Minibinder substitutions against a DUF2299 domain-containing protein

The starting design is a 66-residue minibinder with two helices and two strands, modelled against a DUF2299 domain-containing protein from Candidatus Nanopusillus sp. All structures and outcomes here are computed predictions, and none has been checked by experiment.

Target sequence: MKARFFFEALGSPKDFITQFLNKLLEDIKQFEGLEITNYKIEEPIEREIEVNGKKIKMWSSFLELEGSPKDFQSLLDFILMFSPSHIEIEGIKKIEFTKDELNNMLNAISARILQLTTVINDLNAKNQLLLHHLEKVAPRLAQQFKSKPEFKRKQ

Starting binder: MTKEEIEERIKEAMENISHVFSPSSPDIVVFPFEDEPEDEEDEIIREIAAGLLERIALEILARRLQ

Folding the sequences together gives this model.
């Protein structure tokens, strides 16, 4: 089994984006269960991102990684730990699991989703308090962020 | 300080604070605050600016999950 992973980073300044992706790569190199065969960190490009009708300039880059996972469990552990933005898999062969193995994998996925949902909910709550205070000290600026981010469940 | 002056200081801080949004980060947004704040007002300005950068990250994430 061969895999390609893409890890996106957005932000500013340009050098900090590259620094982040290099640190991510070093952390990935310490992961046991994935043999890295190739990697590339793209030169950051400047992008405009629209937020509440206002354009914000950010740097965008990717870490591209090619590797061979030891087994499917290692691939799953890697994805749950490092959250790649995109995954391409080749050379798939038949994989069999016991019921207990499958249950453990599904529960690990569910637990990770719950953790991320909790982080997002906490950030939203903190953000609402921030915007309430911002309205008092800088009302014109607060108006630019009036729309609440929506995380709707897809059908 | 006037509301206009506070707004400008927050905008300037947002431009000067290093930040990364990445789903691959443990905290989703990473801020290396390398400089010490000058005083309590500067610390508050920086906290607001960081919070607005986190709001932008939430809006980007929300758009990508749609």
């Amino acid at each position: 089994m061969k895999a390609r992973f893409f890890f996106e980073a957005l932000g500013s300044p340009k050098d900090f984006i590259t620094q982040f992706l290099n640190k991510l790569l070093e952390d990935i190199k310490q992961f046991e269960g994935l043999e890295i065969t190739n990697y590339k960190i793209e030169e950051p490009i400047e992008r405009e991102i629209e937020v509440n009708g206002k354009k914000i300039k950010m740097w965008s880059s990717f870490l591209e990684l090619e590797g061979s996972p030891k087994d499917f469990q290692s691939l799953l552990d890697f994805i749950l730990m490092f959250s790649p933005s995109h995954i391409e898999i080749e050379g798939i062969k038949k994989i069999e699991f016991t019921k207990d193995e499958l249950n453990n994998m599904l529960n690990a996925i569910s637990a990770r989703i719950l953790q991320l949902t909790t982080v997002i909910n906490d950030l939203n709550a903190k953000n609402q308090l921030l915007l309430h205070h911002l309205e008092k000290v800088a009302p014109r600026l607060a108006q630019q962020f009036k729309s609440k981010p929506e995380f709707k469940r897809k059908q | 300080m006037t509301k206009e002056e506070i707004e400008e200081r927050i905008k300037e801080a947002m431009e000067n604070i290093s930040h990364v949004f990445s789903p691959s980060s443990p905290d989703i947004v990473v801020f290396p605050f390398e400089d010490e704040p000058e005083d309590e007002e500067d610390e508050i300005i920086r906290e607001i600016a960081a919070g607005l950068l986190e709001r932008i990250a939430l809006e980007i994430l929300a758009r990508r999950l749609q």

The binder's first strand pairs with the target's backbone at Leu10 and Ser12. Its first helix rests near target residues Val137 to Leu141, while its second runs along the target's helical surface from Ile120 to Phe145 and meets the loop carrying Pro149 and Phe151. Each mutant is made from and compared with the baseline, the best design so far.

With L52A and R64Y, predicted binding drops sharply, and no reliable complex emerges. In the baseline, binder Leu52 sits among the target's Leu130, Leu134, Leu141 and Phe145, and binder Arg64 forms a salt bridge with target Glu8. Alanine probably underfills that hydrophobic patch and tyrosine lacks the charge, so either could be responsible.

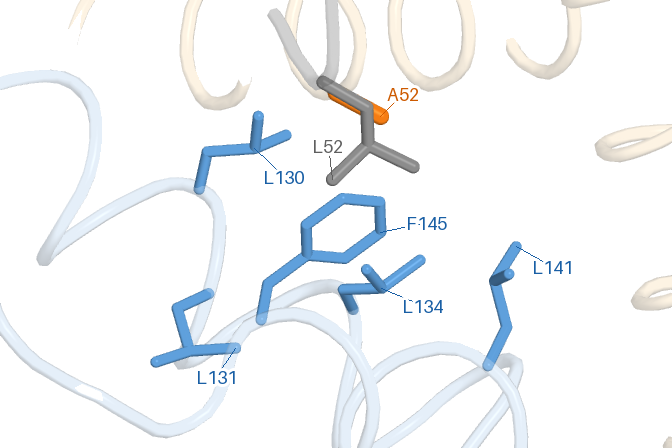
L52A near target Leu130, Leu134, Leu141 and Phe145, with the old side chain gray, the new one orange and target residues blue. Dashes in these pictures mark polar contacts in a single prediction; the description keeps to bonds found in a majority of the models.

The R55L and I56K mutant is predicted to bind far more weakly than the baseline. Binder Arg55 hydrogen-bonds to target Asn127 and the backbone of Phe145 and Ser147; leucine still touches Asn127 and Phe145 but cannot make those bonds. Binder Ile56 lies against the target's Val51, Ile56 and Phe145, whereas lysine finds no stable partner, plausibly because its charge suits that greasy surface poorly.

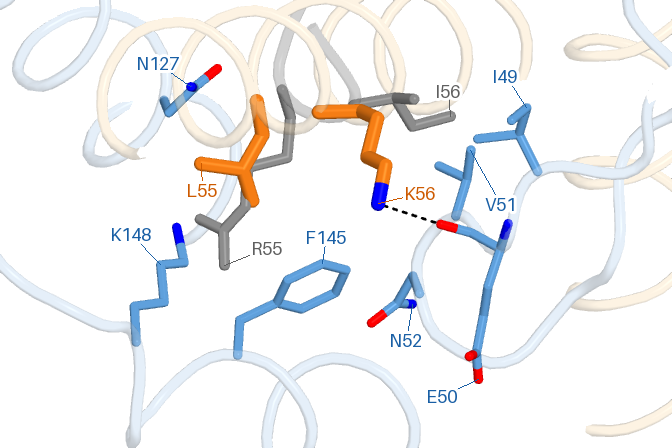
R55L and I56K with target Val51, Asn127 and Phe145.

The H19S and S24L mutant is likely to bind about as well as the baseline. Binder Ser19 loses histidine's packing against target Gly11 and Ser12 but keeps the backbone hydrogen bond to Ser12. Binder Leu24 gives up serine's bonds to the backbone of target Phe82 and Ser83 and leans on Ser85 instead. Neighboring binder residues both gain and lose contacts, which may even out. The baseline is kept.

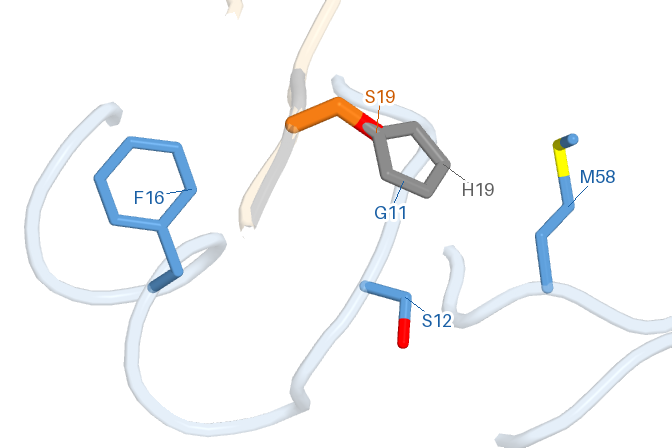
H19S beside target Gly11, Ser12 and Phe16.

Given E7W and S24T, modelled binding falls steeply, and the binder cannot be placed with confidence. Tryptophan removes binder Glu7's salt bridge to target Arg140 and adds bulk beside Leu141. Threonine adds a branch near target Phe82 and Ser83. Since position 24 has already accepted leucine, tryptophan is the likelier culprit, though neither substitution is isolated.

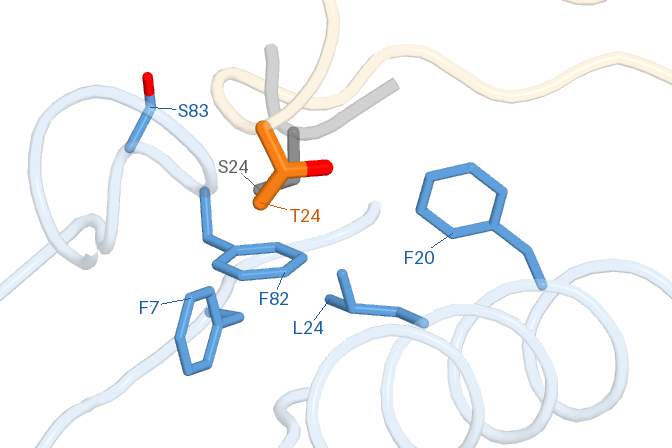
S24T near target Phe20, Leu24, Phe82 and Ser83.

Carrying R55Q and A62E, the binder is expected to bind much more weakly, with no dependable bound structure. Glutamine is probably too short to span the hydrogen-bond partners of binder Arg55. Glutamate brings size and charge to where binder Ala62 nestles against the target's nonpolar Pro149 and Phe151.

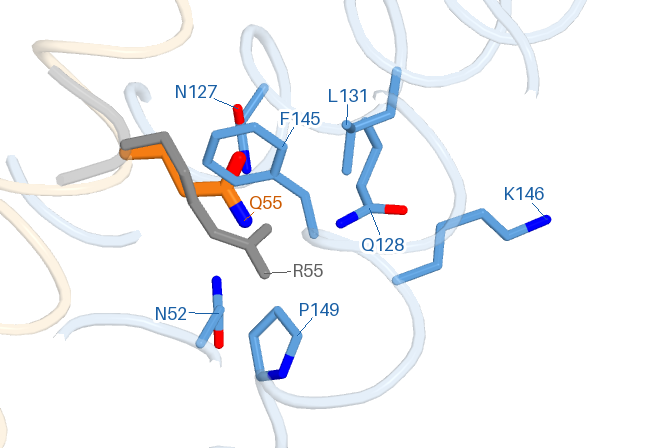
R55Q with target Asn127, Phe145 and Pro149.

The S18I and V20M mutant is likely to bind far less avidly than the baseline, and its placement is uncertain. Binder Ser18 touches target Phe16, and binder Val20 fits against Phe16, Ile17 and Phe20. Both replacements are larger and may crowd the paired strands apart.

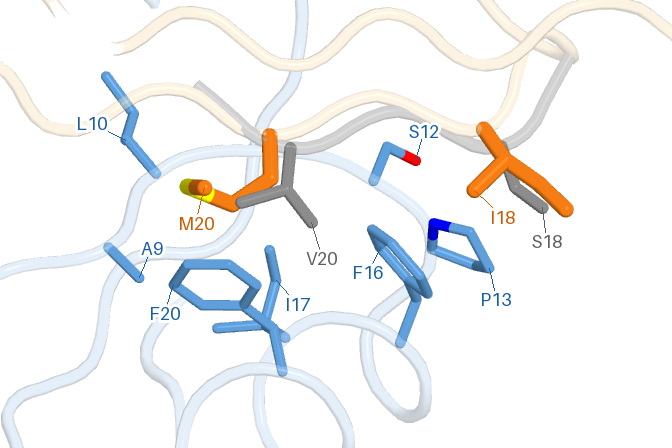
S18I and V20M facing target Phe16, Ile17 and Phe20.

With D27E and R63Q, predicted binding rises. Binder Asp27 has no steady partner, but glutamate, longer by one methylene, reaches target Arg112 to form a salt bridge. Binder Arg63 only grazes target Glu50, whereas glutamine hydrogen-bonds to that residue's backbone and rests against Val51. Either may supply the gain, and both are carried forward in the new baseline.

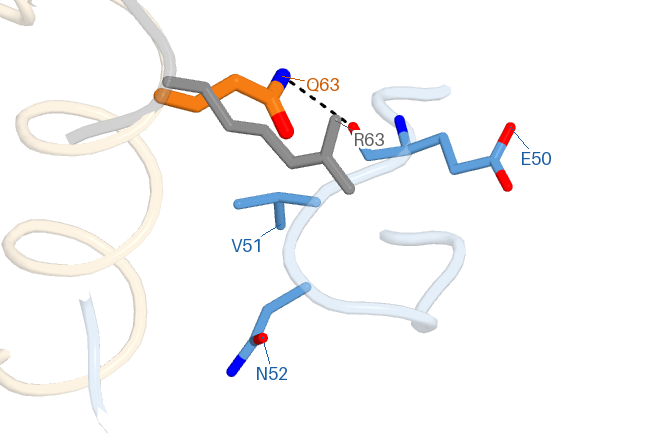
R63Q beside target Glu50, Val51 and Asn52.

The E7Q and G51I mutant is predicted to bind far more weakly than this baseline, yielding no trustworthy complex. Glutamine removes the charge that pairs binder Glu7 with target Arg140. Binder Gly51 just brushes target Asn127 and Leu130, so there may be no room for a branched isoleucine.

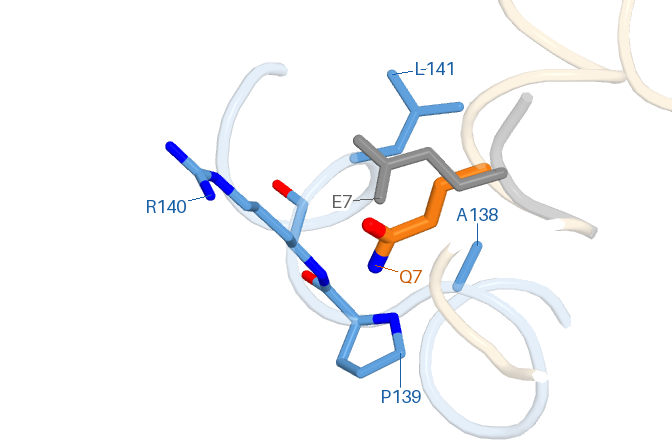
E7Q near target Arg140 and Leu141.

The E7N and L58E mutant is likely to bind much less avidly, again without a convincing bound arrangement. Asparagine shortens and neutralizes the binder side chain facing target Arg140. Glutamate replaces binder Leu58, which lies against target Leu123, and placing a charge on that nonpolar surface is probably costly.

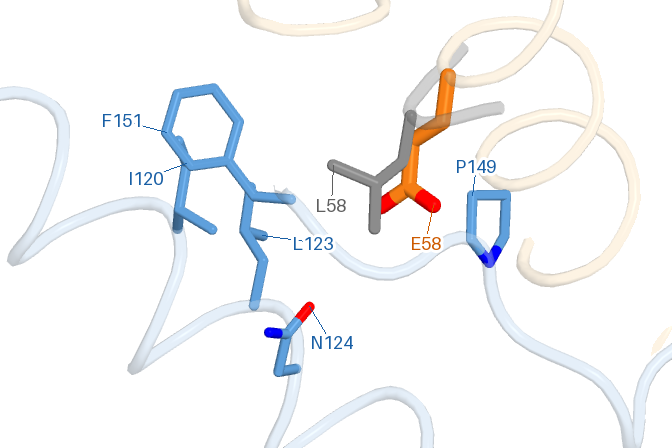
L58E among target Ile120, Leu123, Pro149 and Phe151.

Given R55K and L58V, computed binding drops by a wide margin. Binder Lys55 keeps the charge and the bond to target Phe145's backbone, but loses those to Asn127 and Ser147. The smaller binder Val58 still touches target Leu123, while binder Glu59 loses its salt bridge to target Lys54. A lone amine may be a poor stand-in for arginine's broad guanidinium group.

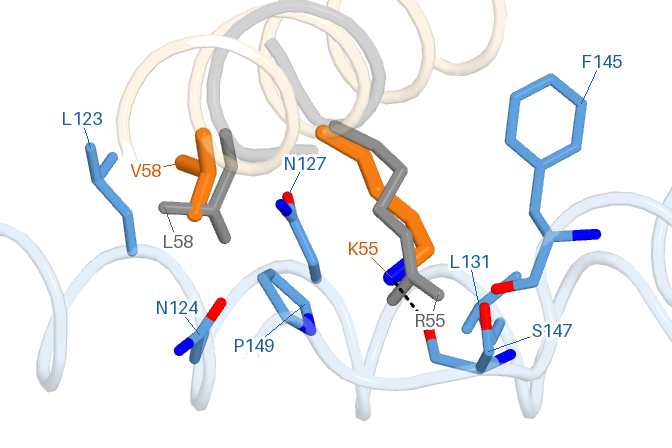
R55K and L58V with target Leu123, Asn127, Phe145 and Ser147.

Bearing H19L and S25A, the binder is expected to bind far more weakly than the baseline. Binder Leu19 keeps the backbone bond to target Ser12 and loses histidine's packing, just as serine did without an overall penalty. Binder position 25 only skims the target before and after. Farther away, binder Glu59 lets go of target Asn52, but the local contacts do not explain so large a loss.

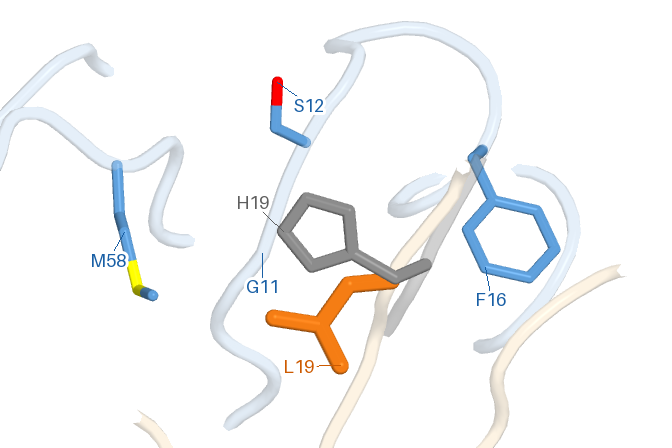
H19L beside target Gly11, Ser12 and Phe16.

The E7Q and I10V mutant is likely to bind about as well as the baseline, which is retained. Binder Gln7 trades the salt bridge with target Arg140 for a hydrogen bond to the backbone of Leu141, and binder Val10 still reaches that leucine. The salt bridge therefore looks dispensable, which points to G51I as the main problem in the earlier E7Q mutant.

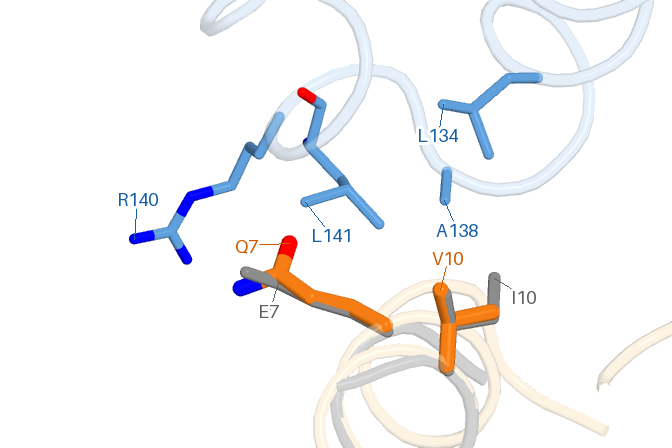
E7Q and I10V near target Arg140 and Leu141.

With L52I and I56T, predicted binding falls sharply. Binder Ile52 keeps target Leu134, Leu141 and Phe145 but no longer reaches Leu130. Threonine at binder position 56 only grazes the target's Ile56 and Phe145, where isoleucine sat firmly. Shape as well as hydrophobicity appears to matter around Phe145.

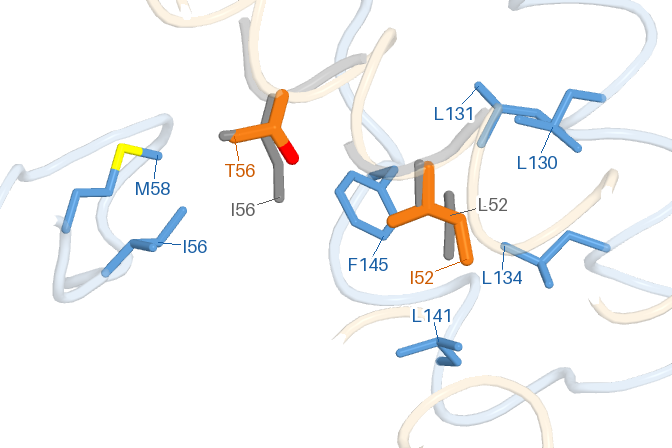
L52I and I56T with target Ile56, Leu130, Leu134 and Phe145.

The R55K and A62P mutant is predicted to bind much more weakly than the baseline. This time binder Lys55 bonds to target Asn127 and the Phe145 backbone, but still misses Ser147 and Pro149. Proline loses binder Ala62's contact with target Pro149 and Phe151 and, having no backbone NH, may distort the helix.

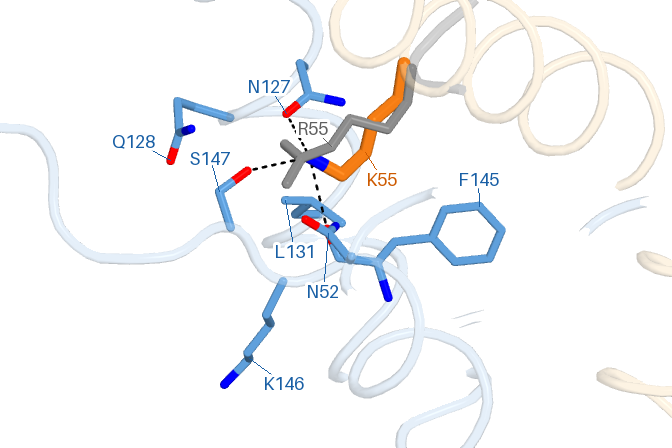
R55K with target Asn127, Phe145 and Ser147.

The E59V and R64V mutant is likely to bind far less avidly. Binder Val59 touches target Val51 and Pro149 but forfeits glutamate's hydrogen bond to Asn52 and salt bridge to Lys54. Binder Val64 has no lasting contact in place of arginine's bridge to target Glu8. The new nonpolar contacts seem not to repay the polar ones lost, and valine is also a poor helix former.

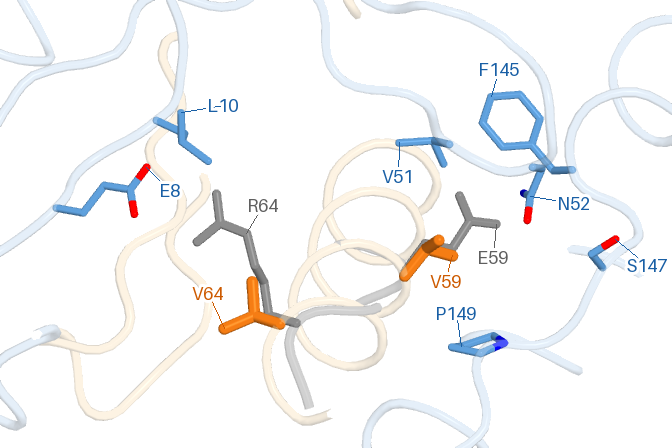
E59V and R64V with target Glu8, Val51, Asn52 and Pro149.

Given V30E and P32V, modelled binding rises. In the baseline, neither residue of the binder's second strand holds a steady target contact. Binder Glu30 now lies along target Phe20 and forms a salt bridge with Lys23, while binder Val32 meets target Phe16 and probably suits a strand better than proline. Binder Glu27 also settles against target Leu116 and Val119. The credit cannot be divided, and both substitutions are kept.

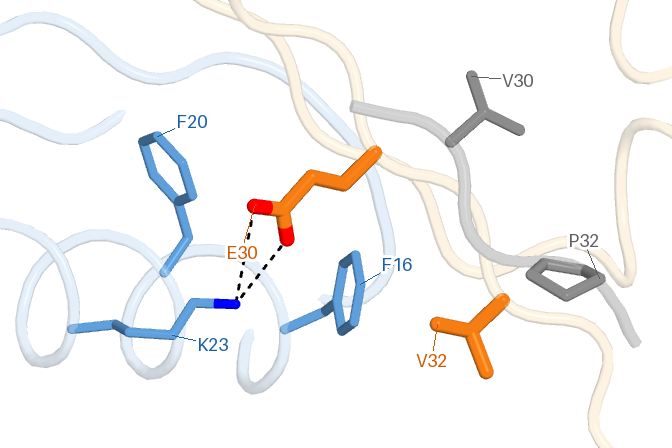
V30E and P32V facing target Phe16, Phe20 and Lys23.

This mutant is the best design overall. It carries D27E, V30E, P32V and R63Q, has a confidently modelled interface, and is predicted to bind far better than the starting design.

Final binder: MTKEEIEERIKEAMENISHVFSPSSPEIVEFVFEDEPEDEEDEIIREIAAGLLERIALEILAQRLQ

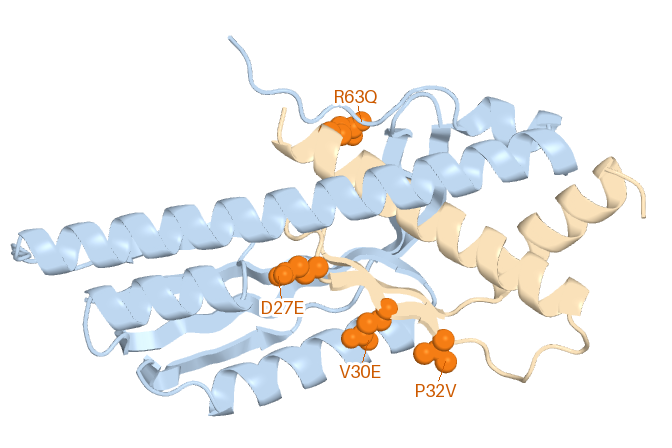
The final complex, with the target pale blue, the binder pale orange and side chains that differ from the start as orange spheres.

Because the substitutions come in pairs, what this target wants at any one position remains an inference. The predictions favor a second helix with well-fitted hydrophobic side chains: binder Leu52 and Ile56 around target Phe145, and binder Leu58 against target Leu123. They favor small residues at binder positions 51 and 62, and arginine at 55 for its hydrogen bonds to target Asn127 and the nearby backbone; every mutant replacing that arginine fares far worse. Binder Glu59 and Arg64 appear worth keeping for target Lys54 and Glu8, as do the compact Ser18 and Val20 on the binder's paired strand.

The predicted gains come from positions that had little contact. The favored choices are glutamates at binder positions 27 and 30 to reach target Arg112 and Lys23, valine at 32 against target Phe16, and glutamine at 63 for the backbone of target Glu50. Binder positions 7, 10, 19 and 24 tolerate some replacements, though other mutants involving 7, 19 and 24 fare poorly. The predictions argue against shrinking or charging the hydrophobic anchors, adding bulk at close approaches, putting proline in the second helix, and exchanging paired charges on that helix for uncharged side chains.